Edits to a nanobody modelled against a Deinococcus 8-oxo-dGTP diphosphatase

The nanobody covered a surface of 8-oxo-dGTP diphosphatase from Deinococcus where loops, strands and a short stretch of helix met, mixing aromatic, aliphatic and charged side chains. All structures and effects on binding reported here were computed, and none was measured.

Target sequence: MTATFYLIVWLVVQDESGRVLLGRRDGTGYMSGLWGLPGGRVERGEALMSAAVREVQEELGLRVEPDSLRPLGVSRFDIDGMQGTDFLFLTHVWAGAPTPLDHTSEVGWFAPNALPGDCLPWLPDVLEAHLTRGAWLTEQLDGVAGVRILSP

Starting nanobody: QVQLQESGGGLVQAGGSLRLSCAKSGRTSSLSAMGWFRQAPGKEREFVAAIFWNRGITNYADSVKGRFTILRDKGMNTAYLQMNSLEPEDTAVYYCAAISPRGMDEDEPTFWGQGTQVTVSS

Co-folded model of the target and the binder:
């Protein structure tokens, strides 16, 4: 049985007060109704920064220039038979107004230390490590509470 | 090697309560998330509730919010579904499932229990 390996980008859009932009997932699955970052799988032949720009436009309607993106780090995960790598990017520069579009029912700005209680389960620890503490490499593994920081 | 064993189903009057349990065995790592789903006759299986061990995050289908509570027992690798104020529309086979805190596009559980019948009479 070949396990899927997930190659994922997430984009942190951060305003002048330090709040981050989240979208509320829309659907019928067990993650529906939870808040998360714009992002998703990198498509075949797609550059990482192109994927981040595409996802934020599709989900939240923002236009972001690839040159404004800064790497925020990498979080490797292997949890409950799902393995992959999150590539995290940060931007302070965008055009347009956040609008709930593809698979998104709501948009909102949140302080990174005061995320909604109904957010993606991995998000608070990953944001704390990468955005607040400046880690560039972390791991999320079965049997380990929170996230392991592998680099300062 | 993961096995999910459900219990606690049965017949109950409308307005009554039931508590379902689901025990996971056969894995060396701790369970990081579990969910409950249900399937009424002639309908597709639908999400009911999920609990993620990290930070204790829970999620509920709108139809059960305020009536159902999902809980866990860390020491027993067990999740519970407390169902209060039951309605006839809650009648279904209830399935426990191993779910991932990293649920992606499909939001599909990785392992399912056998199911337990809950019948709510009017």
């Amino acid at each position: 049985m070949t396990a899927t390996f997930y190659l994922i980008v997430w984009l942190v859009v951060q305003d002048e007060s330090g709040r981050v932009l989240l979208g509320r997932r829309d659907g019928t699955g067990y993650m529906s109704g939870l808040w998360g970052l714009p992002g998703g799988r990198v498509e075949r032949g797609e550059a990482l920064m192109s994927a981040a720009v595409r996802e934020v436009q599709e989900e939240l309607g923002l236009r972001v220039e690839p040159d404004s993106l800064r790497p925020l780090g990498v979080s490797r995960f292997d949890i409950d038979g799902m393995q992959g790598t999150d590539f995290l990017f940060l931007t302070h520069v965008w055009a347009g107004a956040p609008t709930p579009l593809d698979h998104t029912s709501e948009v909102g700005w949140f302080a990174p230390n005061a995320l909604p209680g109904d957010c993606l389960p991995w998000l608070p620890d990953v944001l704390e490590a990468h955005l607040t503490r400046g880690a560039w490499l972390t791991e999320q593994l079965d049997g380990v509470a929170g996230v392991r920081i592998l680099s300062p | 090697q993961v096995q999910l064993q459900e219990s606690g189903g049965g017949l109950v009057q409308a307005g009554g309560s039931l508590r379902l349990s689901c025990a996971k065995s056969g894995r060396t790592s701790s369970l990081s998330a579990m969910g409950w789903f249900r399937q009424a006759p002639g309908k597709e299986r639908e999400f009911v509730a999920a609990i993620f061990w990290n930070r204790g995050i829970t999620n509920y289908a709108d139809s059960v919010k305020g009536r159902f509570t999902i809980l866990r027992d860390k020491g027993m690798n067990t999740a519970y579904l407390q169902m209060n104020s039951l309605e006839p529309e809650d009648t279904a086979v209830y399935y426990c499932a191993a779910i991932s805190p990293r649920g992606m596009d499909e939001d599909e559980p990785t392992f399912w229990g056998q199911g337990t019948q809950v019948t709510v009479s009017s």

Residues were numbered sequentially along each chain, without an antibody scheme. Every edit was made in the binder, and the starting design was the initial running best.

The first step, Asn59 to Phe with Pro109 to Arg, was predicted to disfavor binding strongly. In CDR2, Asn59 had hydrogen-bonded to the backbone of target Tyr30 and Ser32, which a phenyl ring cannot do, while Pro109 in CDR3 had only grazed that tyrosine. No reliable pose emerged, so the lost bonds were a plausible but unproven cause.

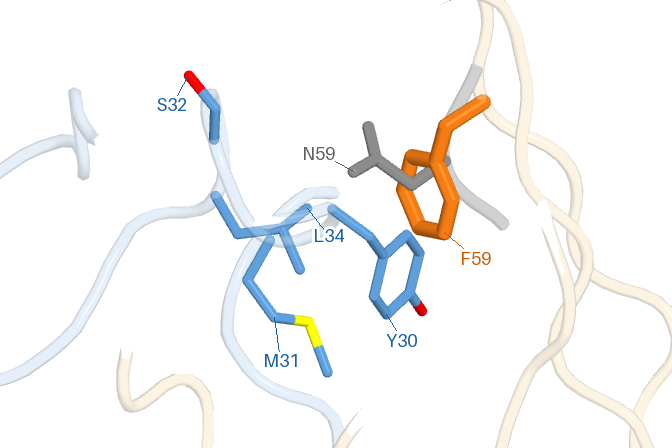
Asn59 to Phe near target Tyr30, Met31 and Ser32, with the old side chain gray, the new one orange and target residues blue. Each close-up shows one of several predicted models, with close polar atoms joined by dashes; a bond that most other predictions lack is treated as absent in the text.

Ser29 to Arg with Asp107 to Val destabilized the modelled complex. In CDR1, Ser29 had brushed target Asp142, whereas the arginine packed against it and formed a salt bridge with target Asp78. Asp107 had lain at the edge of target Tyr30; the valine bonded to that residue through its backbone and packed on target Tyr6 and Met82. Other hydrogen bonds appeared, although binder Asn54 lost its bond to the backbone of target Pro121. These mostly added contacts did not explain the decline.

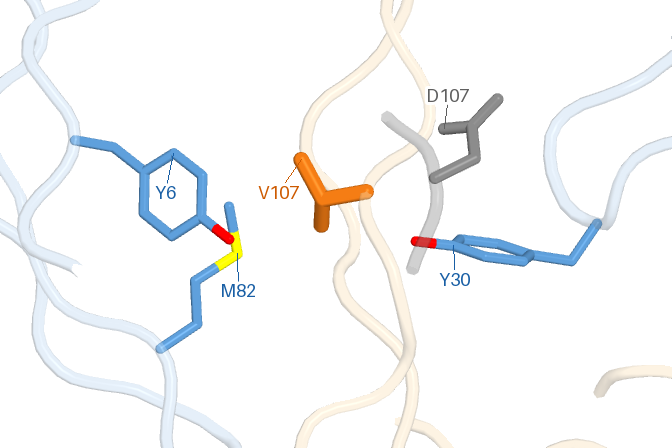
Asp107 to Val near target Tyr6, Tyr30 and Met82.

Judged against the running best, a variant combining Gly103 to Trp and Met104 to Ala had a far looser predicted hold. Gly103 had sat lightly against target Arg25, Tyr30 and Met31, and Met104 had packed on target Tyr6 and Ile8. The variant could not be placed with confidence. Added bulk at one position and lost hydrophobic packing at the next could each have contributed.

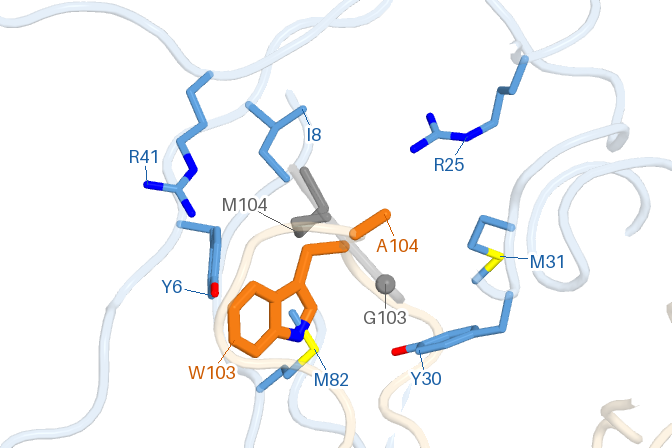
Gly103 to Trp and Met104 to Ala near target Tyr6, Ile8, Arg25 and Tyr30.

With Arg55 to Ser, Ser100 to Thr and Asp107 to Tyr, the modelled complex seemed much more loosely bound. The original contacts had all been marginal: Arg55 with target Pro124, Ser100 with target Tyr30, Met31 and Met82, and Asp107 with target Tyr30. The two larger side chains may have crowded CDR3, but without a dependable pose the cause remained open.

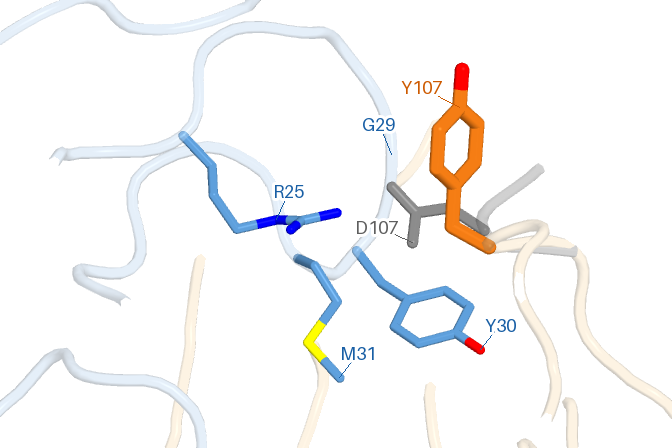
Asp107 to Tyr near target Arg25, Tyr30 and Met31.

Taken together, Ser29 to Asp, Asn54 to Asp and Gly103 to Leu appeared in the prediction to disfavor binding heavily, and gave no trustworthy pose. The first edit put a negative charge where serine had neighbored target Asp142. The second removed the amide donor that had bonded to the backbone of target Pro121. The third again replaced glycine with a bulky residue, consistent with limited room at binder position 103.

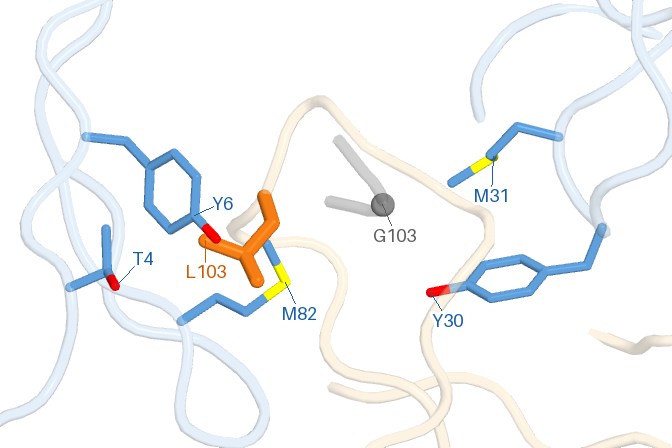
Gly103 to Leu near target Tyr6, Tyr30, Met31 and Met82.

The computed outcome of Ser100 to Glu with Thr110 to Asp was a greatly destabilized complex with no settled pose. Thr110 had made no steady contact, and Ser100 had only skimmed target Tyr30, Met31 and Met82. Glutamate, like threonine earlier, may have been too large for that spot, and both new charges may have been repelled by target Asp80.

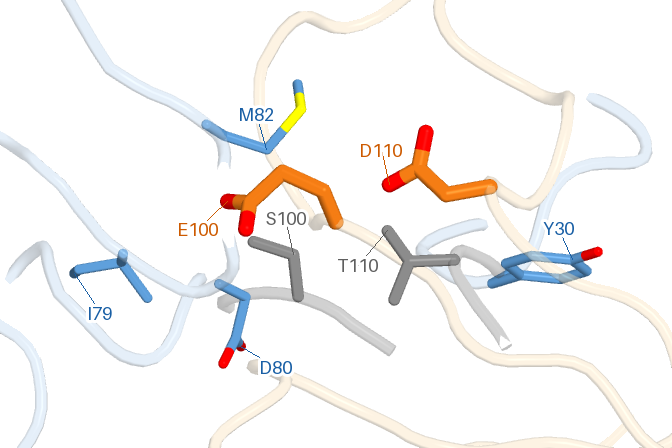
Ser100 to Glu and Thr110 to Asp near target Tyr30, Asp80 and Met82.

Arg55 to Lys, Glu108 to Phe and Pro109 to Phe gave a looser predicted hold than the running best. The original residues had made little or no contact. Lys55 now bonded to the backbone of target Gly117, Phe108 packed on target Tyr6, Ile8, Arg41 and Met82, and Phe109 packed on target Tyr30. The pose shifted, and binder Pro101 and Arg102 gained contacts. However, binder Phe52 and Asn54 lost touch with target Pro121, and binder Asn59 lost its bond to target Ser32. The new packing may have come at the expense of CDR2.

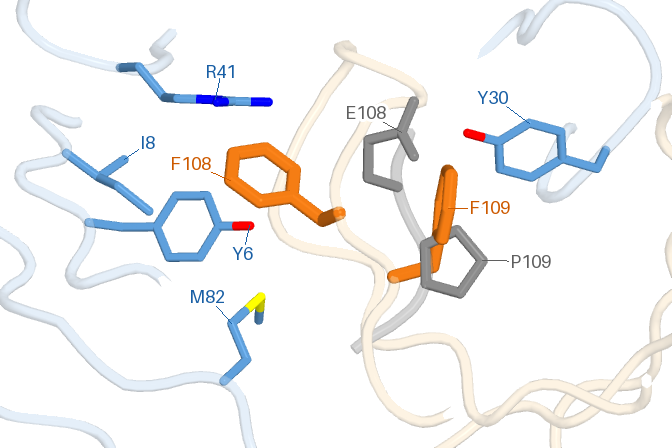
Glu108 to Phe and Pro109 to Phe near target Tyr6, Ile8, Tyr30 and Met82.

With Arg27 to His, Asn54 to Trp and Ile99 to Trp, the computed complex seemed far more loosely bound, and its pose was uncertain. Arg27 had grazed target Asp80 and Asp142, Asn54 had bonded to target Pro121, and Ile99 had packed on target Tyr30. Histidine would offer less positive charge to the aspartates, and either tryptophan may have been too bulky.

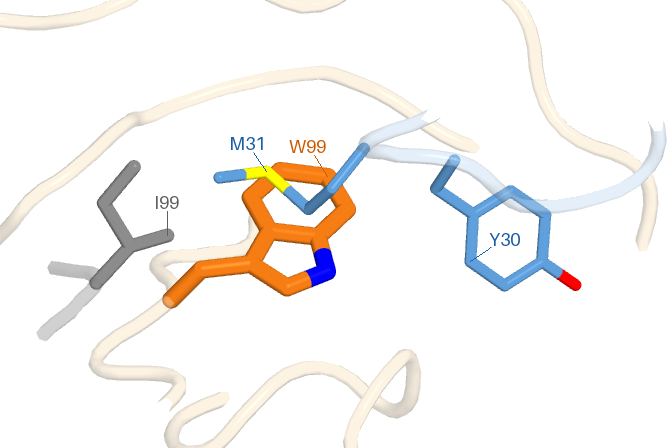
Ile99 to Trp near target Tyr30 and Met31.

The paired CDR1 edits Ser30 to Arg and Ser32 to Phe were predicted to disfavor binding sharply. Binder Ser30 had made no steady contact, but binder Ser32 had hydrogen-bonded to target Asp80. Phenylalanine replaced that small donor with a large nonpolar ring, a possible reason why no credible pose was found.

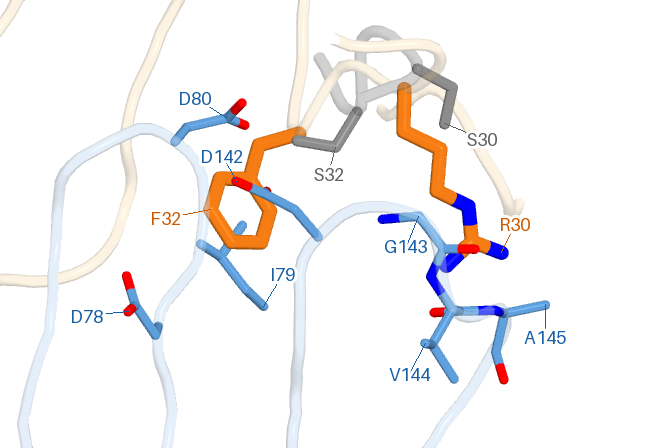
Ser30 to Arg and Ser32 to Phe near target Asp78, Asp80 and Asp142.

Ser29 to Tyr with Asn59 to Ser severely destabilized the predicted complex, leaving its geometry unresolved. Tyrosine added bulk where Ser29 had scarcely met target Asp142. Serine at position 59 remained polar but may have been too short to reach the backbone of target Tyr30 and Ser32. Both replacements of Asn59 thus suggested a need for its amide, although neither was tested alone.

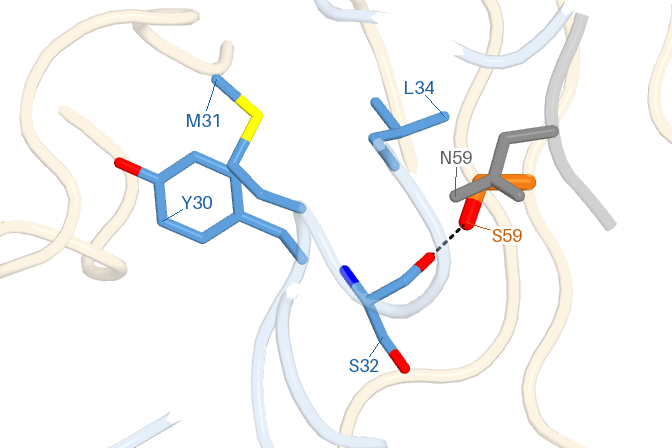
Asn59 to Ser near target Tyr30, Met31 and Ser32.

The variant carrying Ser29 to Asp, Phe52 to Leu and Arg102 to Ser had a much looser modelled hold and no reliable pose. Arg102 had formed a salt bridge with target Asp86 and packed on target Phe77 and Trp122, roles for which serine lacks both charge and length. Leucine also removed the ring that had rested on target Met31 and Pro121, and aspartate again added charge beside target Asp142.

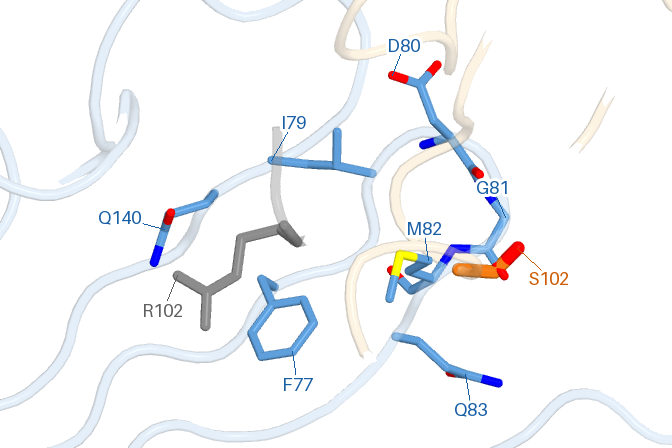
Arg102 to Ser near target Phe77, Met82 and Gln140.

With Phe52 to Tyr, Ile99 to Leu and Pro101 to Ile, the modelled complex seemed more tightly bound, and this variant became the running best. Tyr52 traded packing on target Met31 and Pro121 for packing on target Leu34 and a bond to the backbone of target Tyr30. Leu99 kept the contact with that tyrosine. Pro101 had rested on target Ile79, whereas Ile101 packed on target Pro121 and bonded through its backbone to target Trp122, perhaps aided by the backbone NH that proline lacks. In CDR1, Thr28 and Ser30 gained bonds to the backbone of target Gly143 and Gly146, and Ser29 packed on target Ile79. Binder Asn54 lost its bond to target Pro121. No single edit could be credited.

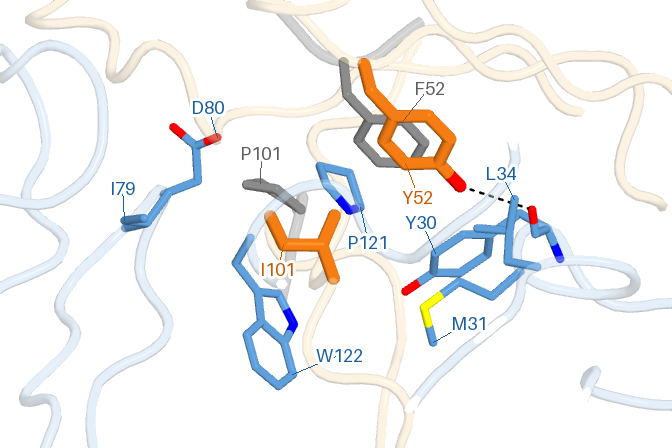
Pro101 to Ile and Phe52 to Tyr near target Tyr30, Leu34, Pro121 and Trp122.

Applied to this new running best, Tyr52 to Arg, Ile101 to Ser and Phe111 to His were predicted to disfavor binding strongly. Tyr52 had packed on target Leu34, Ile101 on target Pro121, and Phe111 on target Asp80 and Gly81. Each replacement was more polar, so weakened packing may explain why the variant could not be positioned reliably.

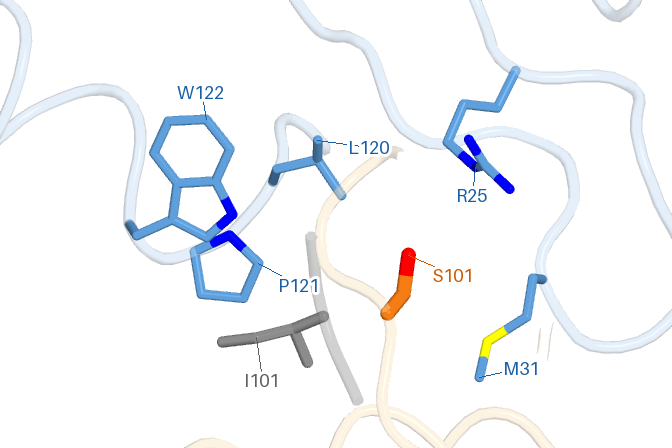
Ile101 to Ser near target Met31, Pro121 and Trp122.

The predicted outcome of Ser32 to Glu with Thr110 to Ile was a greatly destabilized complex. In the running best, binder Ser32 had hydrogen-bonded to target Asp80, and Thr110 to its backbone. Both bonds disappeared: Glu32 merely packed against the like-charged aspartate, and Ile110 packed on target Met82. The recently gained CDR1 contacts also vanished, and binder Asp105 came close to target Glu55, another like charge. As with phenylalanine earlier, losing the small donor at binder position 32 probably contributed.

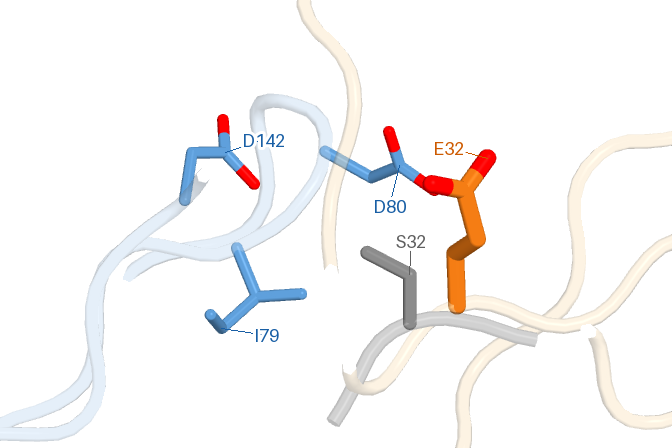
Ser32 to Glu near target Ile79, Asp80 and Asp142.

Judged against the running best, Tyr52 to Phe with Phe111 to Tyr gave a firmer predicted hold, and both edits were kept. Phe52 gave up the bond to target Tyr30, stayed on target Leu34 and regained target Pro121. Tyr111 packed on target Asp80 and Gly81, as phenylalanine had. The restored proline contact may have helped, but the two edits were not separated.

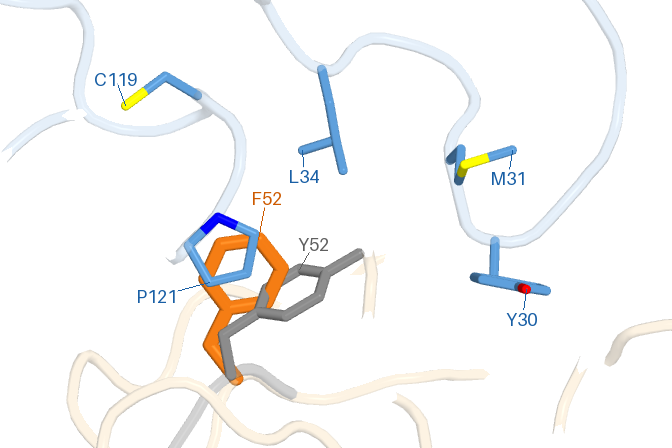
Tyr52 to Phe near target Tyr30, Leu34 and Pro121.

This variant was the best overall. It carried Ile99 to Leu, Pro101 to Ile and Phe111 to Tyr, with position 52 back at phenylalanine. Its interface was modelled with confidence, and its predicted binding was far better than that of the start.

Final nanobody: QVQLQESGGGLVQAGGSLRLSCAKSGRTSSLSAMGWFRQAPGKEREFVAAIFWNRGITNYADSVKGRFTILRDKGMNTAYLQMNSLEPEDTAVYYCAALSIRGMDEDEPTYWGQGTQVTVSS

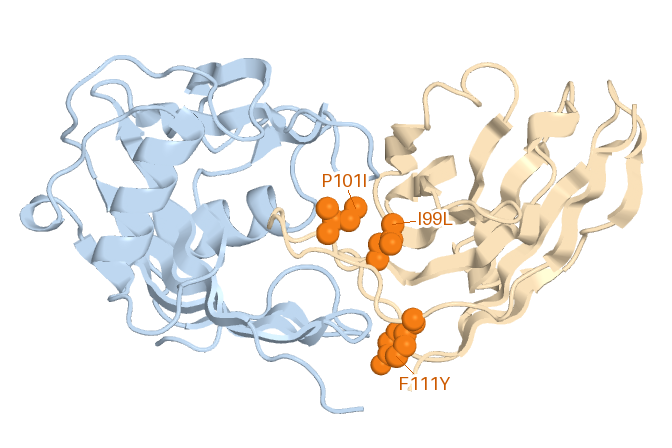
The final complex, with the target pale blue, the binder pale orange and side chains that differ from the start as orange spheres.

Because edits always came in groups, preferences at individual positions remained inferences. The predictions favored enclosing target Tyr30 with binder Phe37, Phe47, Leu99, Ile101 and Pro109, while the amide of binder Asn59 engaged the adjoining target backbone. Around target Pro121 and Trp122, they favored an aromatic ring at binder position 52 and an aliphatic residue with a free backbone NH at 101. The long, positive binder Arg102 suited target Asp86, Phe77 and Trp122, and the flexible, hydrophobic binder Met104 suited target Tyr6 and Ile8. Target Asp80 was served by binder Lys24, the hydroxyls of binder Ser32 and Thr110, and an aromatic ring at 111.

The predictions argued against enlarging binder Ser29, Ser32, Ser100 or Gly103, placing negative charge near target Asp80 or Asp142, and adding bulky packing that drew CDR2 away from the target.